# Mutations in a minibinder against LYR motif-containing protein 4

The target is LYR motif-containing protein 4 from flowering plants (Mesangiospermae), possibly a single domain of it. Its binding site is a largely helical surface, where aromatic and aliphatic side chains lie among arginines and glutamines. A 93-residue minibinder meets this site with its second and third helices.

Target sequence: MASTPSKSQILSLFRSLLRTARDFSDYNIREYTKRRTIDGFRHNRHVSDPSSIAAAYSDAESQLQIARRQVIVYSLYVPKLKSVMEIKHA

Starting binder: SEEEKEELRESLVRALRRFASALERLARKVRRKGKRSDEDEELLADLESVANMAKIYAEIIKRLPNSQIEKAISIYKDFLSFHKEFVERAAKA

Predicted starting complex, target first:
């Protein structure tokens, strides 16, 4: 099982995903991202095959990097867009 | 060419807006249910949030210069990958 992640690695990844979810400025995106992270972690706990666990871990690592990029993009652009949209409603 | 980059950028914008519209249609279907569970209420909130985020990302991509078309493509792909469950639901709708 040389490629299978350790429990420490899995927990560290889970924490990183939850931290990244909290970095979204939108409440509903934070809650959605947290639920998705928790549900994905629970779902993969059914997986006992070492190669399947390694694949799920690798997929989650990719999703972490995607989420981090989305947080950056969202933070750079959303305040400007929301201000314009709110003016239309005000 | 600049023309090809602009056409691609606009196609990404349209795809995100269509995705948002599909999610809004799903949200209306869930809202029309006579009895909604806590899971239904969470789904409604999620559908509305992801649809709104898709519209925001469409605006981000629309405002990017053509010289950053690879960034626009990356943003688009990351968004769809991040929300792949909803992409699948929208395709079935």
């Amino acid at each position: 099982m040389a490629s299978t992640p350790s429990k420490s690695q899995i927990l560290s990844l889970f924490r990183s995903l939850l931290r990244t979810a909290r970095d979204f400025s939108d409440y509903n995106i934070r809650e959605y991202t947290k639920r998705r992270t928790i549900d994905g972690f629970r779902h993969n706990r059914h997986v006992s095959d070492p190669s399947s666990i390694a694949a799920a871990y690798s997929d989650a690592e990719s999703q972490l990097q995607i989420a981090r990029r989305q947080v950056i993009v969202y933070s750079l652009y959303v305040p400007k867009l929301k201000s314009v949209m709110e003016i239309k409603h005000a | 060419s600049e023309e090809e980059k602009e056409e691609l950028r606009e196609s990404l914008v349209r795809a995100l807006r269509r995705f948002a519209s599909a999610l809004e249609r799903l949200a209306r279907k869930v809202r029309r249910k006579g009895k909604r569970s806590d899971e239904d209420e969470e789904l409604l909130a999620d559908l509305e949030s992801v649809a709104n985020m898709a519209k925001i990302y469409a605006e981000i991509i629309k405002r990017l210069p053509n010289s950053q078309i690879e960034k626009a493509i990356s943003i688009y792909k990351d968004f769809l990958s991040f929300h792949k469950e909803f992409v699948e639901r929208a395709a079935k709708a």

All structures and binding effects here, however believable, are computed rather than measured. Each candidate mutates the running best binder, initially the starting sequence, and is compared with it.

## Leu64 to Met and His83 to Asn

The binder's loop residue Leu64 has no stable target contact, and His83 in helix 3 only grazes the target's Tyr32 and Arg36. Predicted affinity rises, making this candidate the running best. Asn83 packs against Tyr32 and hydrogen-bonds to it, while Met64 stays off the target. The new bond may explain the gain, though neither mutation is tested alone.

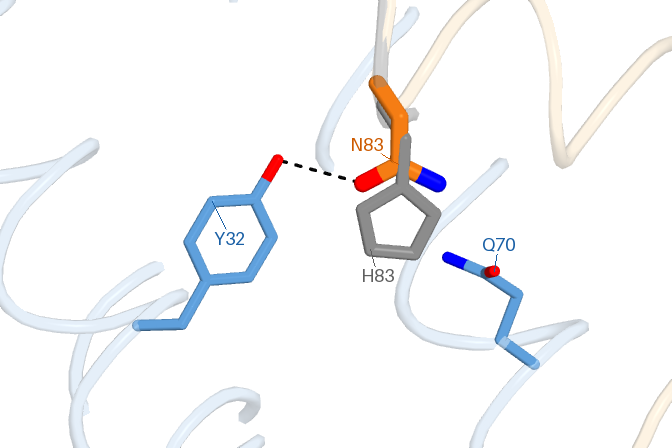
His83 to Asn near the target's Tyr32 and Gln70, with the old side chain gray, the new one orange and target residues blue. The close-ups each come from a single predicted structure, whose polar contacts are dashed; only those that persist from model to model count as bonds in the text.

## Lys55 to Tyr and Phe86 to Met

Lys55 in helix 2 brushes the target's Met85, and Phe86 in helix 3 rests against the target's Tyr32. Computed binding is essentially unchanged, so the running best stays. Tyr55 finds no lasting partner and Met86 only skims Tyr32, suggesting that both original contacts are peripheral.

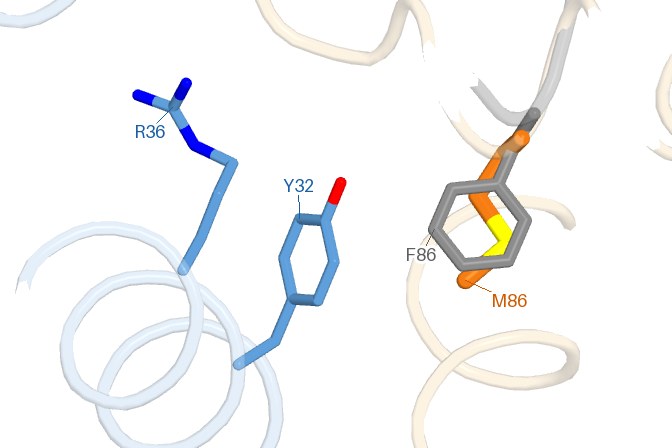
Phe86 to Met beside the target's Tyr32 and Arg36.

## Glu48 to Asp and Glu59 to Tyr

In helix 2, Glu48 makes no steady contact, while Glu59 lies against the target's Leu81. The modelled interface deteriorates, and the pair is dropped. Neither new residue engages the target, although the binder's Lys84 gains a salt bridge to the target's Asp59. Losing the Leu81 contact may contribute, as may aspartate's weaker preference for helices.

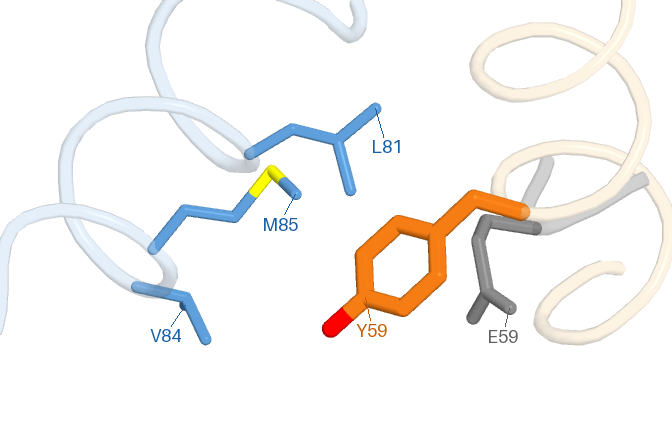
Glu59 to Tyr near the target's Leu81, Val84 and Met85.

## Leu43 to Met

Leu43 in helix 2 has no regular contact with the target. Predicted affinity holds about level, and the mutation is not kept. Met43 also stays clear, consistent with a conservative swap outside the interface.

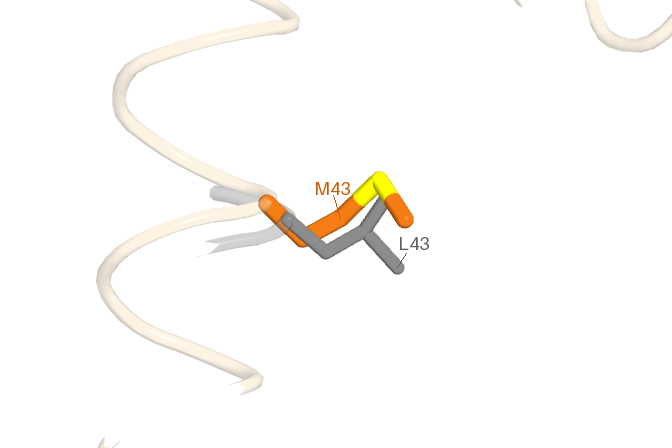
Leu43 to Met, with no target residue close enough to draw.

## Tyr57 to Phe and Asp78 to Glu

Tyr57 in helix 2 packs against and hydrogen-bonds to the target's Gln70. Asp78 in helix 3 touches the target's Ile66 and forms a salt bridge with its Arg69. Computed binding goes down sharply, and the candidate is discarded. No reliable pose emerges. Phenylalanine lacks the hydrogen-bonding hydroxyl and glutamate carries the charge farther out, so either could be responsible.

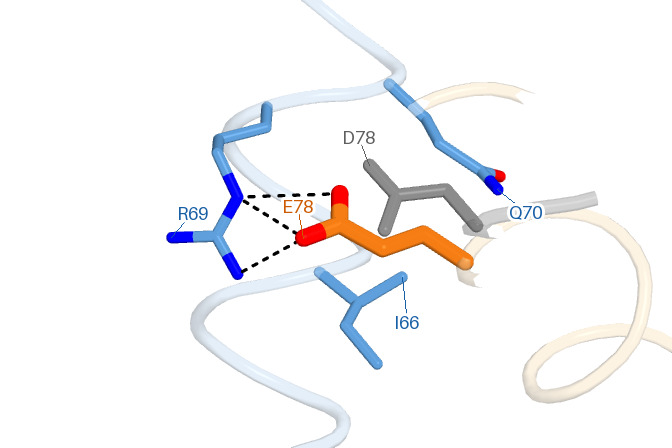
Asp78 to Glu by the target's Ile66, Arg69 and Gln70.

## Lys71 to Ile and Asn83 to Met

In helix 3, Lys71 hydrogen-bonds to the target's Tyr77, and Asn83 to its Tyr32. Predicted affinity falls, so both residues are retained as they were. Ile71 loses touch with the target, and Met83 keeps only the packing against Tyr32. The missing hydrogen bonds are the likely cost, in unknown shares.

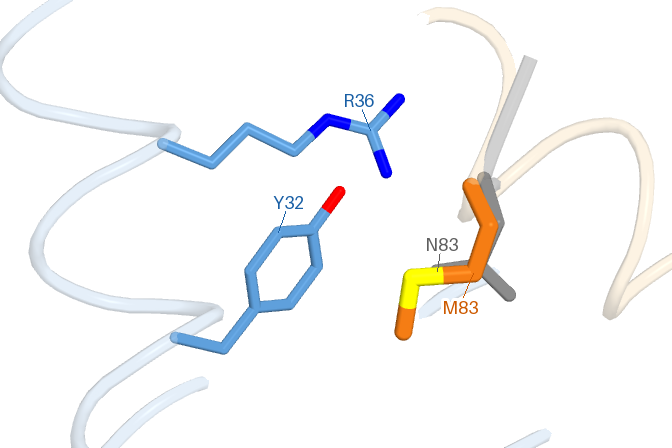
Asn83 to Met next to the target's Tyr32 and Arg36.

## Ser49 to Thr

Ser49 in helix 2 touches the target's Asn28 and hydrogen-bonds to its backbone. The modelled interface improves greatly, and Thr49 joins the running best. It gives up that bond but packs against the target's Asn28, Ile29 and Tyr32, while the binder's Ser81 gains a backbone hydrogen bond with the target's Gln63. The added methyl group probably fills space that serine leaves open.

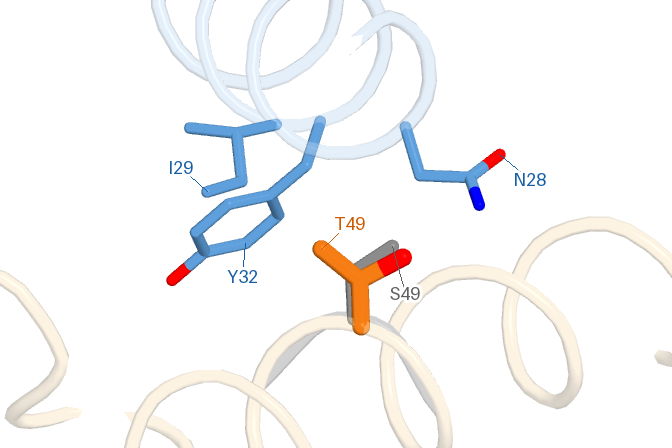
Ser49 to Thr among the target's Asn28, Ile29 and Tyr32.

## Val50 to Ala and Phe82 to Arg

Val50 in helix 2 contacts the target's Tyr32. Phe82 in helix 3 sits in a pocket formed by the target's Phe24, Tyr32, Thr33, Arg36, Ile66, Ala67 and Gln70. Predicted affinity falls steeply, and neither mutation is kept. The binder has no dependable placement. Burying a positive charge beside Arg36 is a plausible cause, although the smaller Ala50 may also cost packing.

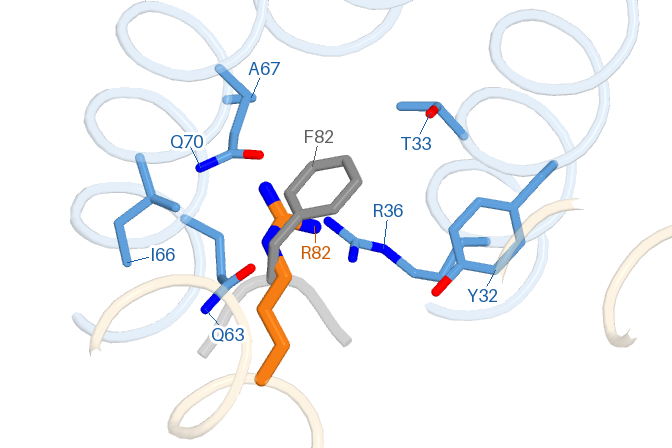
Phe82 to Arg, laid onto the earlier pose, amid target residues including Tyr32, Arg36 and Ile66.

## Asp46 to Leu and Thr49 to Ile

Asp46 in helix 2 touches the target's Tyr32 and pairs with its Arg35, while Thr49 contacts the target's Asn28, Ile29 and Tyr32. Computed binding goes down, and the running best stands. Leu46 cannot form the salt bridge, and Ile49, despite its size, misses Ile29. Either loss could account for the decline.

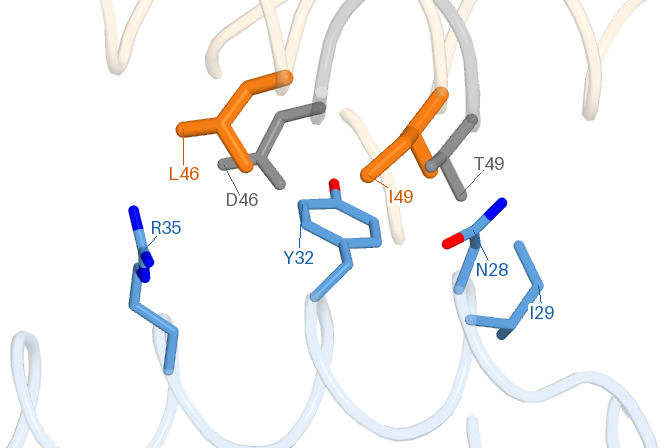
Asp46 to Leu and Thr49 to Ile facing the target's Asn28, Ile29, Tyr32 and Arg35.

## Tyr57 to Glu and Ile60 to Leu

Tyr57 hydrogen-bonds to the target's Gln70 and touches its Val73, while Ile60, a turn along helix 2, meets the target's Tyr77. Predicted affinity rises, and both mutations are carried forward. Glu57 hydrogen-bonds to the target's Gln70 and Tyr74, and Leu60 shifts to its Val73 and Leu76. The binder's Met53 also gains contacts with Tyr74, although Lys71 loses its bond to Tyr77. The pair seems to match polar and greasy partners better, but their contributions cannot be separated.

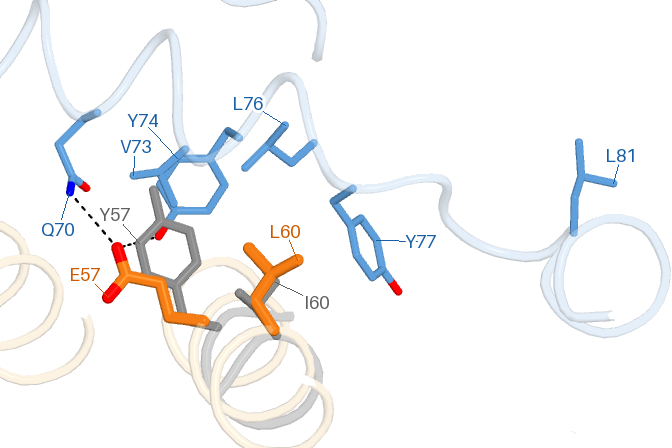
Tyr57 to Glu and Ile60 to Leu near the target's Gln70, Val73, Tyr74, Leu76 and Tyr77.

## Asp46 to Glu and Ser81 to Arg

Asp46 forms its salt bridge with the target's Arg35, and Ser81 in helix 3 hydrogen-bonds to the target's Gln63. The modelled interface deteriorates severely, so the candidate is set aside. No trustworthy pose is found. Glutamate preserves the charge at position 46, whereas arginine may be too large for serine's place.

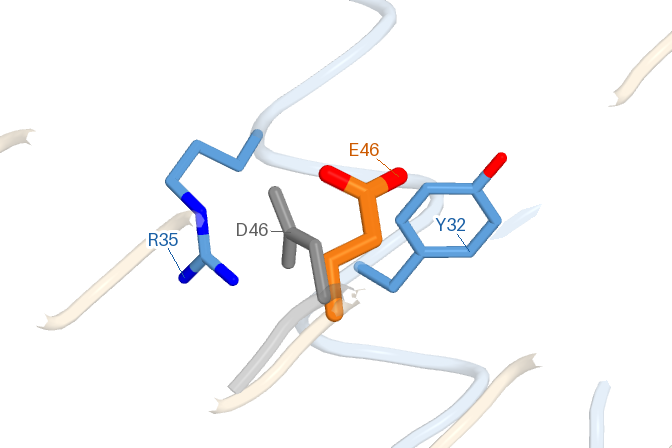
Asp46 to Glu, laid onto the earlier pose, beside the target's Tyr32 and Arg35.

## Met53 to Phe

Met53 in helix 2 packs against the target's Ile29, Tyr32 and Tyr74, with a backbone hydrogen bond involving Tyr74. Computed binding goes down, and methionine stays. Phe53 reaches the target's Phe24 and Gln70 but loses Tyr32 and the hydrogen bond, while the binder's Glu57 loses its bonds to Gln70 and Tyr74. The rigid ring apparently crowds its neighbour.

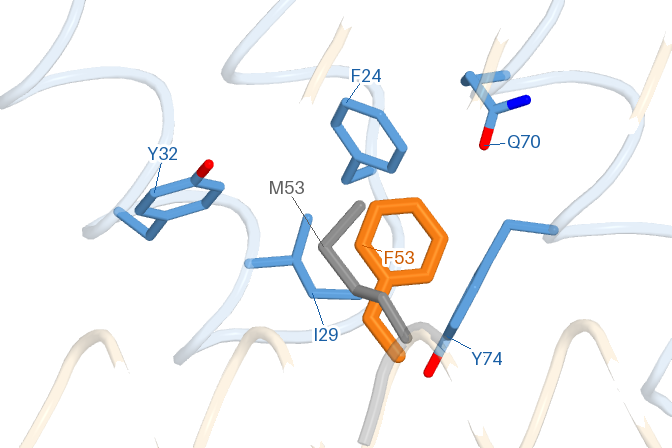
Met53 to Phe among the target's Phe24, Ile29, Tyr32, Gln70 and Tyr74.

## Asp46 to Glu

Asp46, which contacts the target's Tyr32 and Arg35, now changes alone. Predicted affinity is about the same, and the running best keeps aspartate. Glu46 preserves the packing and the salt bridge, so either acid appears to serve. This implicates Arg81 in the earlier paired result.

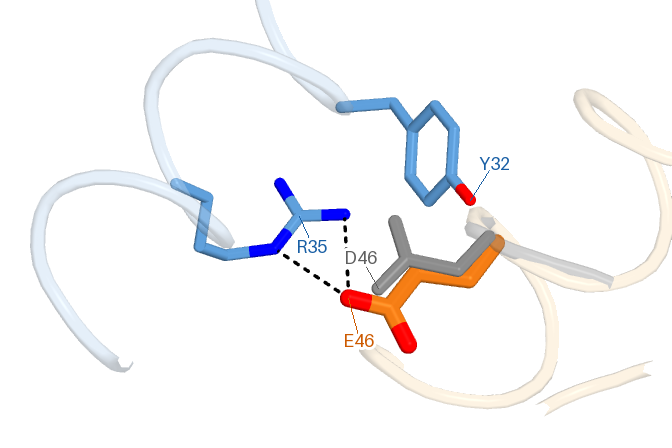
Asp46 to Glu against the target's Tyr32 and Arg35.

## Val50 to Phe and Leu60 to Ile

Val50 rests on the target's Tyr32, and Leu60 on its Val73 and Leu76. Computed binding goes down heavily, and both mutations are rejected. The complex lacks a convincing pose. Since earlier designs dock with Ile60, the bulky Phe50 is the likelier cause, though it is not tested alone.

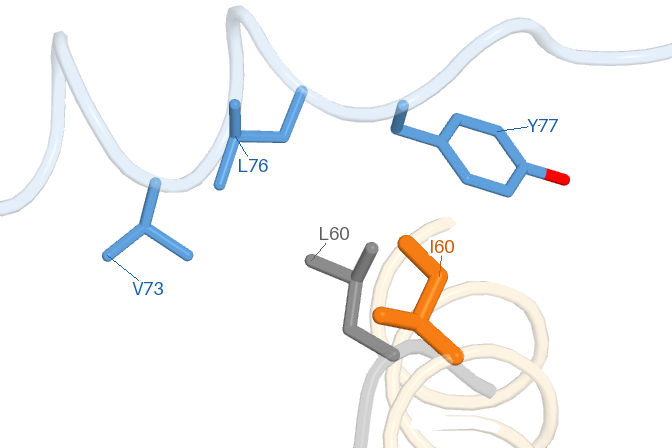
Leu60 to Ile, laid onto the earlier pose, near the target's Val73, Leu76 and Tyr77.

## Asp78 to Glu

Asp78 touches the target's Ile66 and pairs with its Arg69. With this mutation alone, predicted affinity falls substantially, so aspartate remains. Glu78 keeps both contacts, but the binder's Met53 and Glu57 lose hydrogen bonds to the target's Tyr74 and Gln70, respectively, and Leu60 leaves the target's Val73. The longer side chain may nudge helix 2 out of place, and could suffice to explain the earlier result with Phe57.

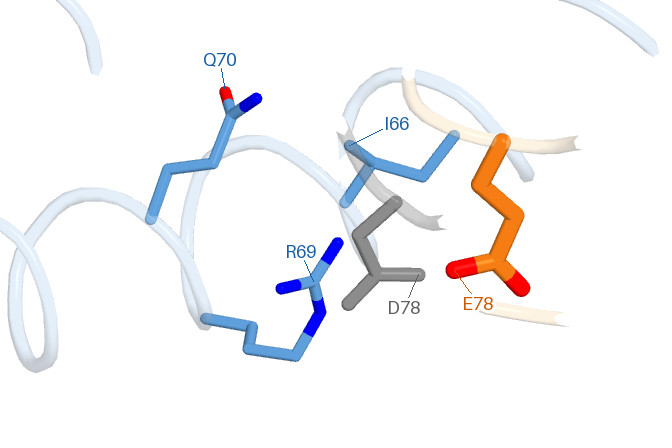
Asp78 to Glu alongside the target's Ile66, Arg69 and Gln70.

## Met53 to Gln

Met53 lies among the target's Ile29, Tyr32 and Tyr74. The modelled interface deteriorates markedly, and the mutation is dropped. Gln53 makes no persistent contact, the pose shifts, and the binder's Thr49, Ile56 and Leu60 lose packing. A polar amide probably suits this hydrophobic patch poorly, despite its similar length.

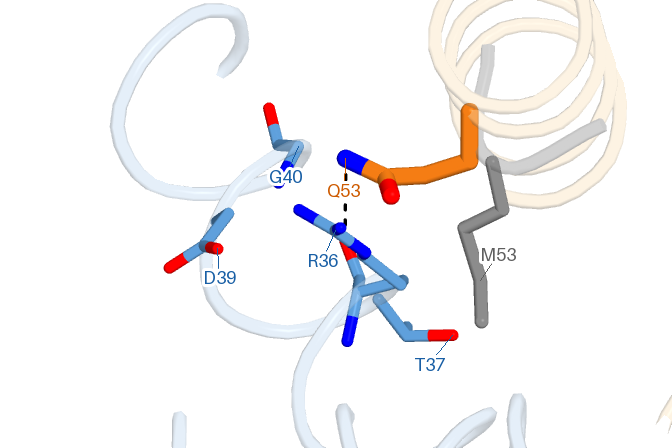
Met53 to Gln, with the old binder laid onto the new pose, near the target's Arg36, Thr37, Asp39 and Gly40.

## The resulting design

The best design overall carries Ser49 to Thr, Tyr57 to Glu, Ile60 to Leu, Leu64 to Met and His83 to Asn. Its predicted affinity is far above that of the starting binder, and its interface is modelled with confidence.

Final binder: SEEEKEELRESLVRALRRFASALERLARKVRRKGKRSDEDEELLADLETVANMAKIEAELIKRMPNSQIEKAISIYKDFLSFNKEFVERAAKA

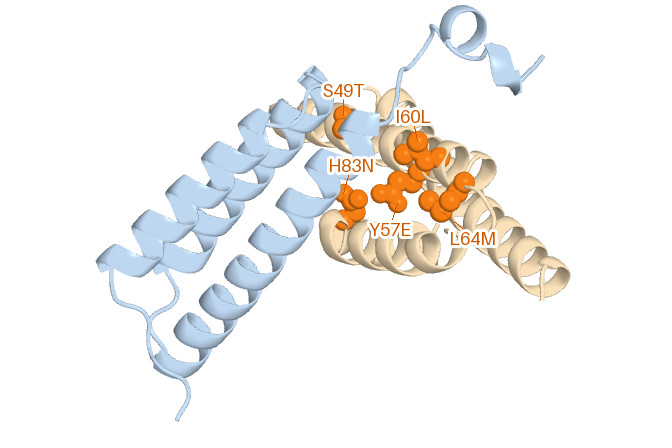
The final complex, with the target pale blue, the binder pale orange and the mutated side chains as orange spheres.

## What the target wants from a binder

On binder helix 2, the predictions favor compact Thr49 and flexible, hydrophobic Met53 against the target's Ile29 and Tyr32, with Val50 alongside. Either acid at binder position 46 can pair with the target's Arg35. Glu57 and Leu60, supported as a pair, supply hydrogen bonds to the target's Gln70 and Tyr74 and packing against its Val73 and Leu76.

On binder helix 3, they favor the short acid Asp78 opposite the target's Arg69, small, polar Ser81 at its Gln63, aromatic Phe82 in the pocket and a hydrogen-bonding Asn83 beside its Tyr32.

The clearest binder mutations to avoid are Glu at 78 and Phe or Gln at 53. Arg at 81 or 82, Ala or Phe at 50, and Leu46 with Ile49 are also suspect, on evidence from paired mutations.